# A nanobody against a Bacteroidota DUF1801 domain-containing protein

The target, a DUF1801 domain-containing protein from Bacteroidota: MANYKFVSVDDYSRHIPKEHSKQFSELRNNIKSTIPEAEEIISYNMPAYKYNGILVYFAFFPNHIEFYPTPSGIAKFKEQLRDFVFAKGSIKFSFDKELPKKLIEDICKFRLDEKKRNKKTNH

The starting nanobody, with each chain numbered sequentially: QVQLQESGGGLVQPGGSLRLSCAASGSDFFIAVAGWYRQAPGKQREPVAISYLVGPPEYAEPVKGRFTISRDNAQNKVYLQMNSLKPEDTAVYYCWLVDMDDETESWGQGTQVTVSS

Predicted complex (target, then binder):
């Protein structure tokens, strides 16, 4: 994903190595089906999902996937993240393990709900 | 609300070095992009160094090879190491970041860097 500037998530997907394309599609489809209200865009050269602000991002690196639910997403689900490598705003997913589908869904739903509440108070 | 506080500015001789620090504080923020801008008297504010979440940092042409941006995400700090300083580097230096959650920009109050013999 070197110096290329992506124009869409479809464009991003065409640059995913073949050995990882299944996991890319699984992650993308899981997010899209969970939060269909969100707009799929490129932000900071990464796939991102927007509803009244960005809900989540993800990026494919040579050796892992980084999922960025932002700090509130990490804080809310800290108990469920004990078996993962995570930081203040990101979670690392290994290519050699199944994606944690339910956890990803729960995080995305939480972020959407959080942005719906903030929309009512953010004028 | 993210608040930024710069430090490390001052007076230095040509050829000298300074290290600027920027401390970010606030609740529920994550830095997507952070950087340093500068403004000399009578000039527009211009980017100096930008650290992206992914990929290598970018530097303004006049500072390439002399300045190095770095960040400490655990402590929410951004640094600018400035080496081989020249009189034309004299400016107010501003810390800048974009919060990943809502993509809002935040700016520090600025720290003066003066390079004079």
């Amino acid at each position: 994903m070197a110096n290329y500037k992506f124009v869409s998530v479809d464009d991003y997907s065409r640059h995913i190595p073949k050995e990882h394309s299944k996991q890319f599609s699984e992650l993308r489809n899981n997010i899209k089906s969970t939060i269909p209200e969100a707009e799929e865009i490129i932000s900071y050269n990464m796939p991102a999902y927007k509803y009244n602000g960005i809900l989540v991002y993800f990026a494919f690196f040579p050796n892992h996937i980084e999922f960025y639910p932002t700090p509130s997403g990490i804080a809310k689900f800290k108990e469920q993240l004990r078996d993962f490598v995570f930081a203040k705003g990101s979670i690392k997913f290994s290519f050699d393990k199944e994606l944690p589908k339910k956890l990803i869904e729960d995080i995305c739903k939480f972020r959407l709900d959080e942005k719906k509440r903030n929309k009512k108070t953010n004028h | 609300q993210v608040q930024l506080q710069e430090s490390g500015g001052g007076l230095v001789q040509p050829g000298g070095s300074l290290r600027l620090s920027c401390a970010a504080s606030g609740s529920d923020f994550f830095i997507a992009v952070a950087g340093w801008y500068r403004q000399a008297p009578g000039k527009q504010r211009e980017p100096v160094a930008i650290s992206y979440l992914v990929g290598p940092p970018e530097y303004a042409e006049p500072v390439k090879g002399r300045f190095t941006i770095s960040r400490d995400n655990a402590q929410n700090k951004v640094y600018l190491q400035m080496n081989s300083l020249k009189p034309e580097d004299t400016a107010v230096y501003y810390c800048w970041l974009v919060d990943m959650d809502d993509e809002t920009e935040s700016w520090g109050q600025g720290t003066q860097v003066t390079v004079s013999s």

All structures and binding effects described here, however plausible, were computed rather than measured.

## CDR3 and CDR1 at the target's tyrosines and the K88 loop

The first round made the replacement M100→N in the binder's CDR3. The methionine had rested against target Y57 and Y68, with its backbone hydrogen-bonded to Y57. The variant showed poorer predicted binding than its parent, the starting design. No reliable bound arrangement emerged, perhaps because a polar amide was costly to bury beside aromatic rings.

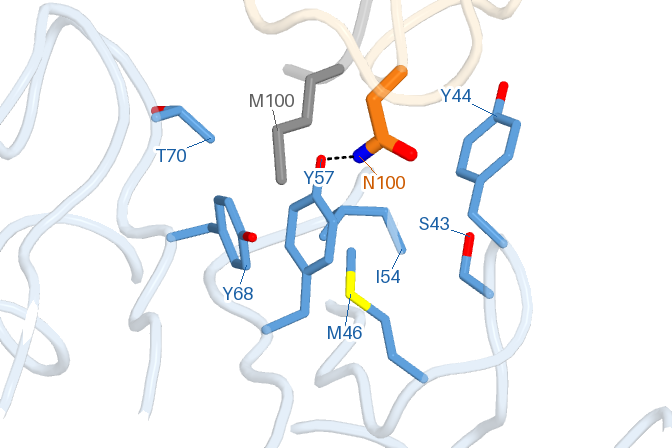
M100→N near target Y57 and Y68, with the old side chain gray, the new one orange and target residues blue. Only one of the repeated predictions is pictured each time, with dashes for its possible hydrogen bonds; only those that persist from model to model count as bonds in the text.

Next came F29→V in CDR1, where the phenylalanine's backbone had hydrogen-bonded to target K88. If tested, this variant would be expected to come out level with the parent, which was retained. The valine only grazed target P71 and K88, while binder D28 settled against P71. The aromatic ring apparently contributed little.

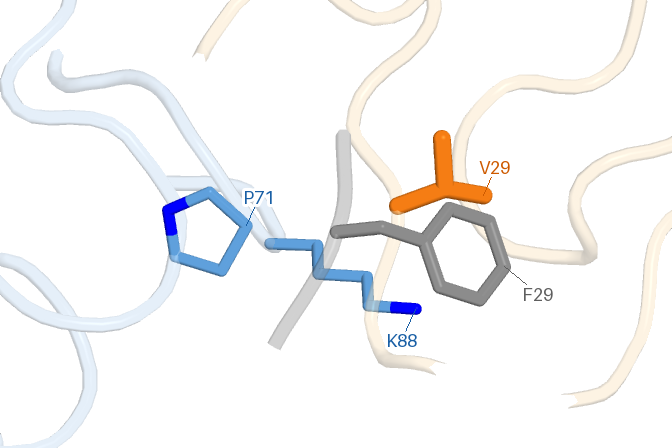
F29→V beside target P71 and K88.

The third round paired F30→W in CDR1 with L53→K in CDR2. F30 had lain against target P71 and G89, and L53 against target M46 and Y68. Put simply, the pair was predicted to leave the binder sticking just as before, and neither was kept. The larger tryptophan also reached target Y68 and T70, whereas the lysine held Y68 but lost M46. A gain may have offset a loss, or both replacements may have been neutral.

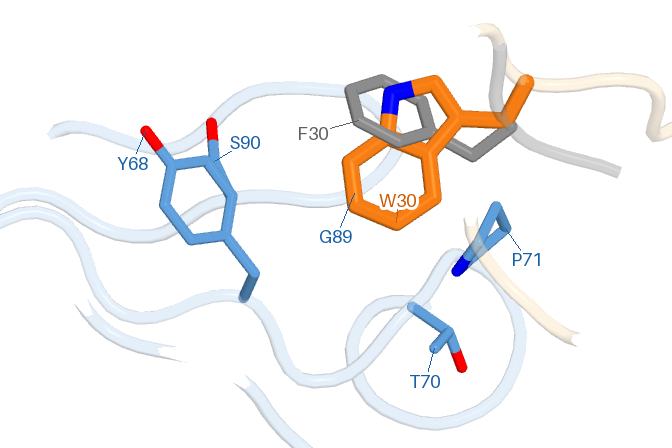
F30→W among target Y68, T70, P71 and G89.

F29→E was then combined with V98→F in CDR3. F29 had supplied the backbone bond to target K88, and V98 had leaned on target Y44. The variant was predicted to lose affinity and was set aside. It could not be placed on the target with confidence. A phenyl ring may have crowded Y44, but the new negative charge at position 29 could also have been responsible.

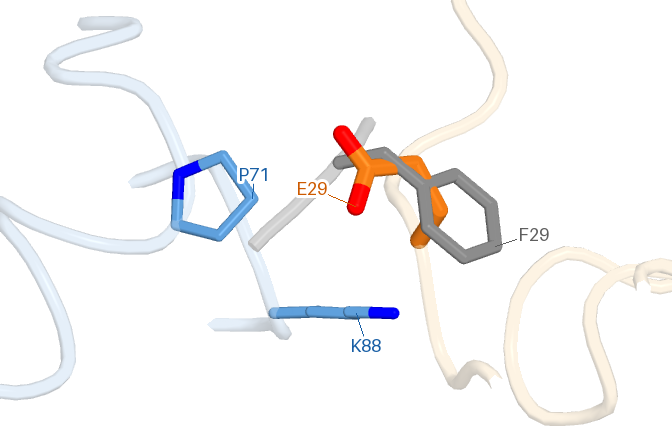
F29→E near target P71 and K88, with the variant laid onto the parent's pose.

## The surface around target Y44, N45 and Y57

The fifth round introduced G55→Q in CDR2, where the glycine had made no lasting contact with the target. The variant showed better predicted binding and became the parent. The glutamine lay against target N45 and hydrogen-bonded to it, although binder E103 lost its bond to target S43. Amides can both donate and accept hydrogen bonds, so glutamine plausibly suited an asparagine that the glycine had left unengaged.

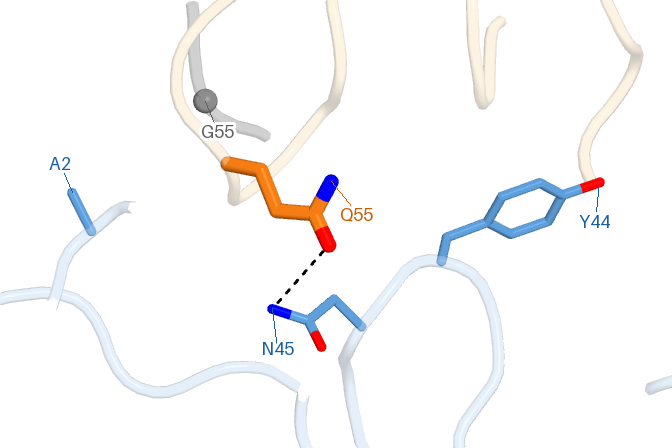
G55→Q with target A2, Y44 and N45.

M100→A shortened a CDR3 side chain that, in this parent, touched target Y57, Y68 and T70. In a test, the variant would be expected to run level with the parent, so the methionine stayed. Alanine preserved both the packing and the backbone hydrogen bond at Y57 while giving up the other contacts. This suggested that the earlier difficulty with asparagine had come from its polarity or shape more than from lost reach.

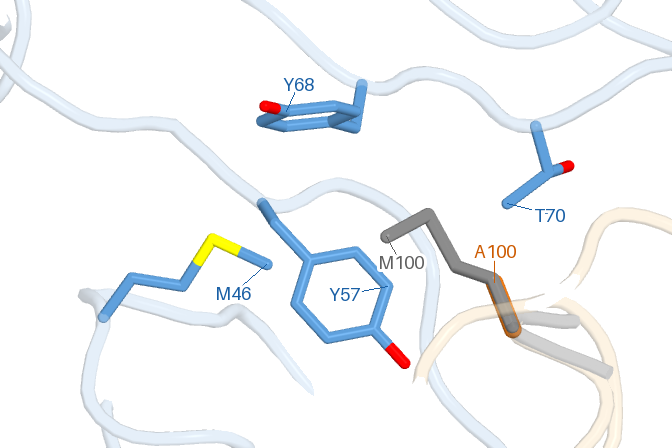
M100→A beside target Y57, Y68 and T70.

The next replacement, A32→G, removed a CDR1 methyl group that had touched target Y44. In short, it was predicted to make the binder stick less tightly, and it was dropped. The modelling found no dependable pose. Glycine probably sacrificed a useful nonpolar contact, and it may also have loosened the loop.

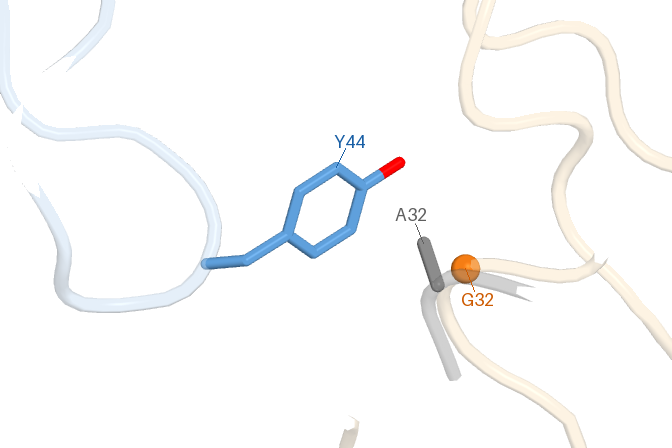
A32→G next to target Y44.

The eighth round joined G26→N in CDR1 with E103→I in CDR3. G26 had no stable partner on the target, while E103 was now hydrogen-bonded to target Y44. The variant was expected to lose affinity, and the parent stood. The asparagine likewise found no partner, and the isoleucine merely brushed target Y44 and Y57. Losing the polar bond was the likelier cause, though an effect of replacing the flexible glycine could not be excluded.

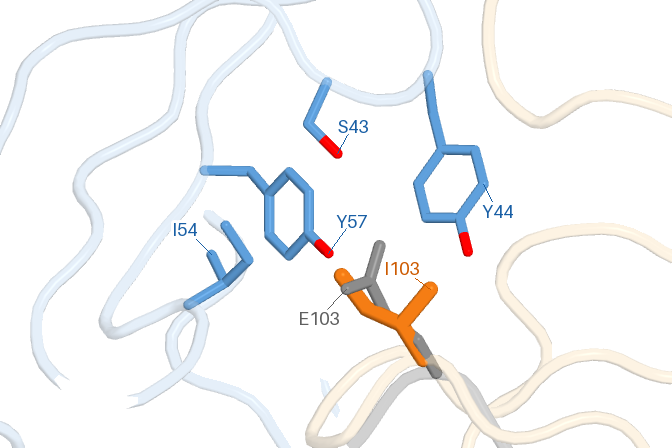
E103→I near target S43, Y44, I54 and Y57.

V33→I enlarged another CDR1 residue that rested on target Y44. The variant showed unchanged predicted binding and was not carried forward. Isoleucine met the same tyrosine and nothing new, so its extra carbon seemed to offer no benefit.

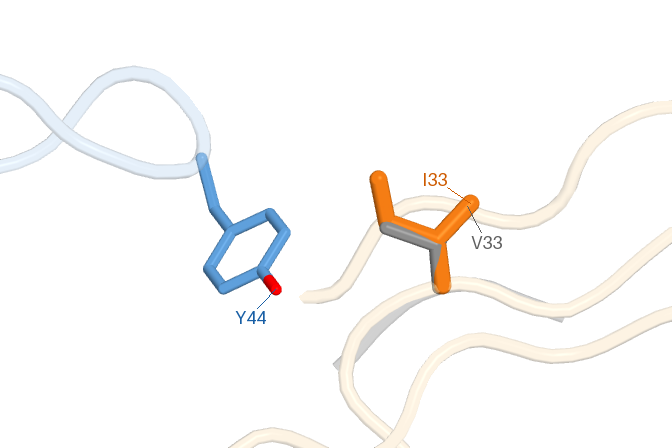
V33→I against target Y44.

D99→R reversed the charge of a CDR3 residue that had only skimmed target Y44. If tested, it would be expected to finish even with the parent, and the aspartate remained. The arginine made no persistent contact, and binder D101 lost its salt bridge to target R111. Neither the charge at position 99 nor that bridge appeared decisive.

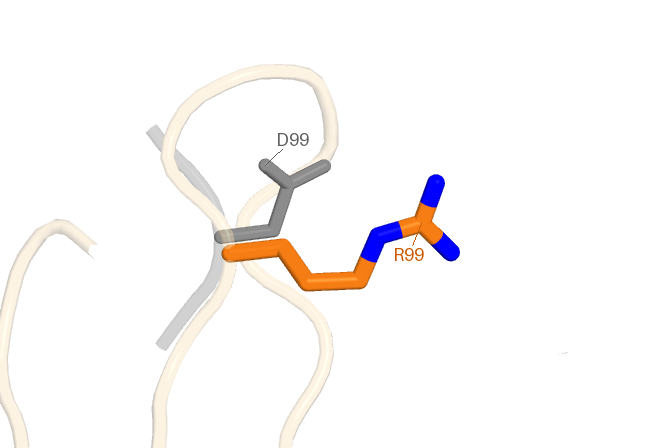
D99→R, with no target residue close enough to be drawn.

## CDR1 between target K88 and M46

The eleventh round combined F29→R and A32→I. In this parent F29 made only glancing contact with target P71 and K88, and A32 touched target Y44. Put simply, the pair was predicted to make the binder stick more tightly, and both replacements entered the parent.

The backbone of R29 hydrogen-bonded to K88, and I32 extended beyond Y44 to target M46 and Y57. Elsewhere, binder P56 met target N3 and binder E58 formed a salt bridge with target K5, while binder M100 lost its backbone bond to Y57. A branched hydrocarbon filling space among the tyrosines and methionine was an attractive explanation, but this round could not apportion the credit.

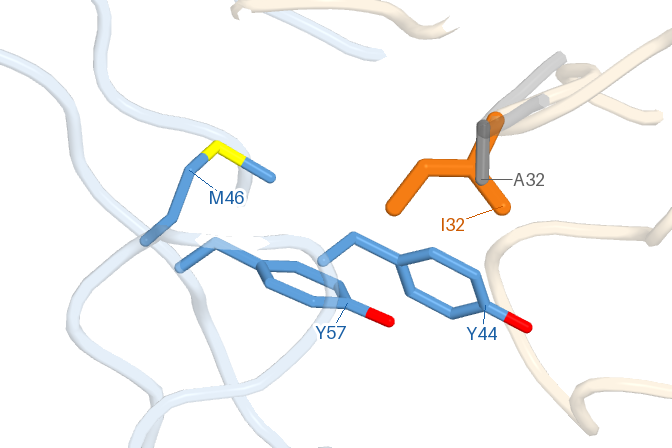
A32→I among target Y44, M46 and Y57.

F30→D and I32→F followed together. F30 had been nestled against target Y68, P71, K88 and G89, and I32 against target Y44, M46 and Y57. The variant was predicted to lose a great deal of affinity and was discarded. No credible complex was obtained. Aspartate put a charge where a ring had packed, and phenylalanine may have been too large for the isoleucine's space, so either could have done the damage.

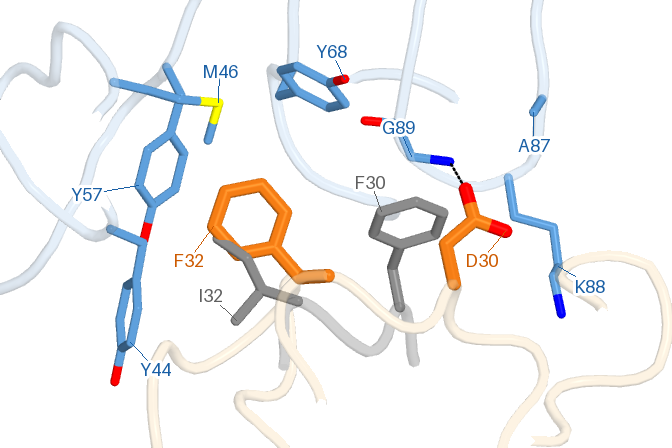
F30→D and I32→F with target Y44, M46, Y57, Y68, K88 and G89.

The next round made D28→T and R29→K in CDR1. D28 had lightly touched target P71, and the backbone of R29 had bonded to target K88. Predicted binding was unchanged, and the parent was kept. The threonine grazed P71 and K88, while the lysine grazed P71 without the backbone bond. Both positions seemed to lie on a forgiving rim of the interface.

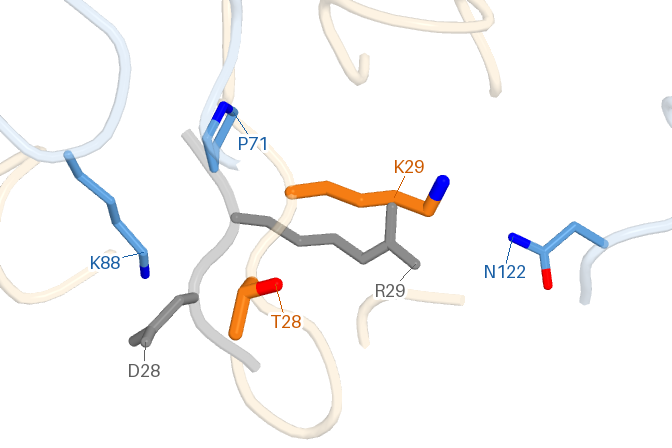
D28→T and R29→K near target P71, K88 and N122.

## Contacts around target Y68, P71 and F61

L53→W altered the CDR2 leucine that lay against target Y68. If tested, this variant would be expected to fall far behind the parent, and it went no further. Its position on the target could not be established. Since a flexible lysine had been tolerated here alongside F30→W, the rigid bulk of the indole was the probable obstacle.

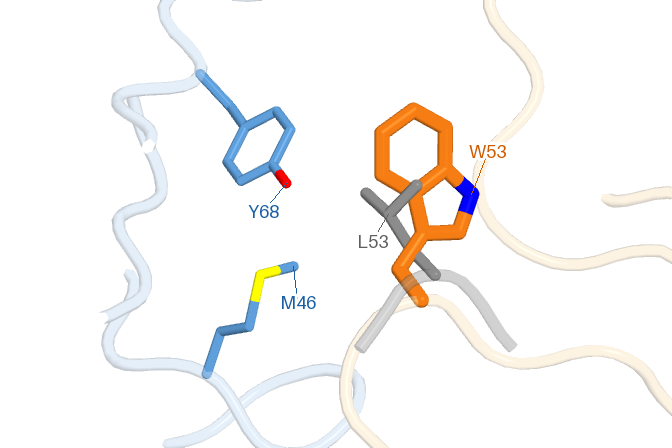
L53→W near target M46 and Y68, with the variant laid onto the parent's pose.

R29→Q removed the positive charge from the CDR1 residue whose backbone bonded to target K88. In plain terms, the binder was predicted to stick as before, and arginine was retained. The glutamine just reached target P71 and K88, while binder F30 lost contact with K88 and binder P56 with target N3. Arginine thus looked dispensable, which pointed toward I32 as the main source of the eleventh round's gain.

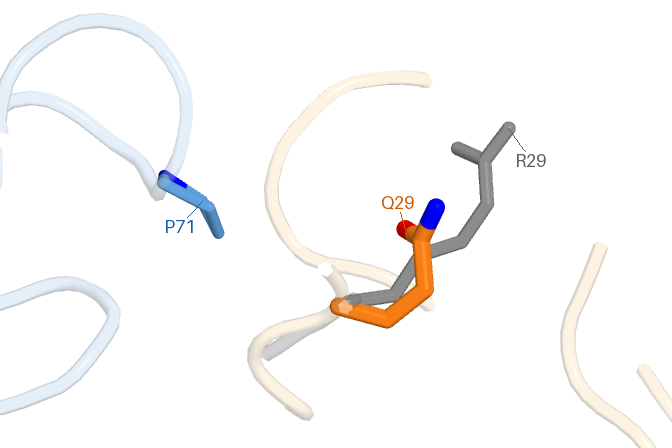
R29→Q beside target P71.

The sixteenth round made V54→F and P56→Q in CDR2. V54 had fitted against target N45, M46 and F61, and P56 against target N3. The variant was expected to lose affinity heavily and was not adopted. The phenylalanine kept the valine's partners and added target Y44, whereas the glutamine scarcely reached N3. These contacts did not explain so large a loss. Crowding by the ring or removal of proline's backbone restraint might have contributed.

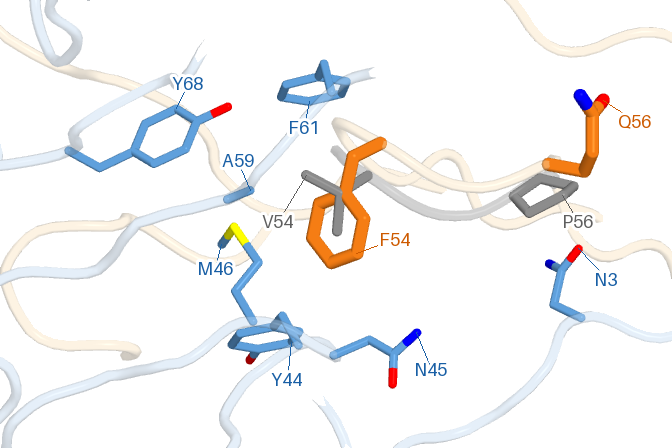
V54→F and P56→Q with target N3, Y44, N45, M46 and F61.

## Target Y44 and its neighbors

V33→A trimmed the CDR1 valine that sat against target Y44. The variant showed better predicted binding and became the parent. Alanine still touched Y44, and binder E103 gained a hydrogen bond to target Y57. Isoleucine had brought no benefit here in an earlier parent, so a methyl group was apparently enough, and the smaller residue may have let its neighbors settle more favorably.

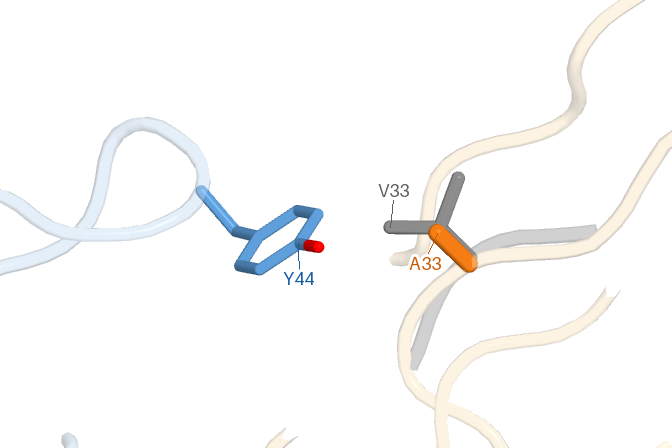
V33→A against target Y44.

R29→F was then paired with E103→Q. The backbone of R29 had bonded to target K88, while E103 had hydrogen-bonded to target S43 and Y57 and lain against target Y44 and I54. If tested, the pair would be expected to come out level with the parent, and neither was kept. F29 preserved its backbone bond, though those from binder S27 and A74 to K88 disappeared. Q103 lost I54 but kept the other contacts, suggesting that hydrogen bonding mattered more there than charge.

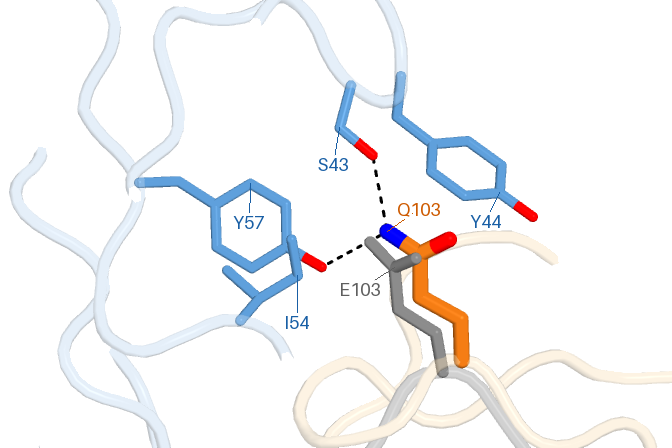
E103→Q among target S43, Y44, I54 and Y57.

## What the target favored

The best design carried F29→R, A32→I, V33→A and G55→Q. It was predicted to bind far better than the starting nanobody, and its interface was modelled with confidence.

Its sequence: QVQLQESGGGLVQPGGSLRLSCAASGSDRFIIAAGWYRQAPGKQREPVAISYLVQPPEYAEPVKGRFTISRDNAQNKVYLQMNSLKPEDTAVYYCWLVDMDDETESWGQGTQVTVSS

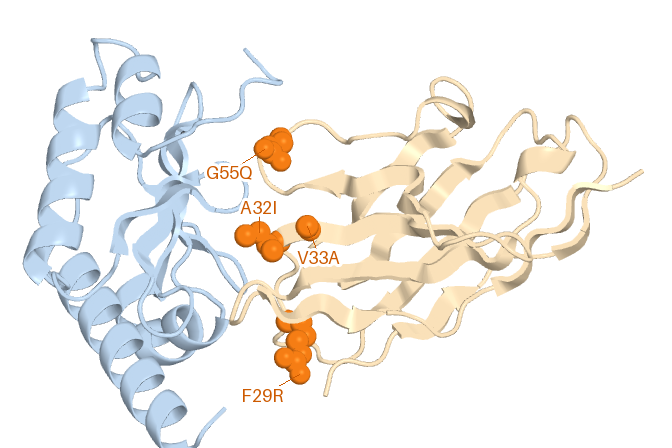
The whole final complex, with the target pale blue, the binder pale orange and side chains that differ from the start as orange spheres.

The predictions favored closely fitted nonpolar side chains around target Y44, M46, Y57 and Y68. On the binder, this meant isoleucine at 32, alanine at 33, valine at 54 and 98, leucine at 53, and methionine or alanine at 100. An aromatic ring suited position 30, against target P71 and G89.

Hydrogen-bonding groups were favored beside this core, with glutamine at 55 for target N45 and glutamate or glutamine at 103 for target S43 and Y57. Binder E58 and D101 met target K5 and R111 in salt bridges, though neither binder residue was varied. Target K88 was hydrogen-bonded through binder backbone, and positions 28, 29 and 99 tolerated different side chains.

The predictions argued against glycine at 32, asparagine at 100 and, most strongly, tryptophan at 53. With less certainty, because each came in a pair, they also disfavored phenylalanine at 32, 54 or 98, acids at 29 or 30, isoleucine at 103, and replacing G26 or P56. Overall, they favored side chains sized to the available space over added bulk.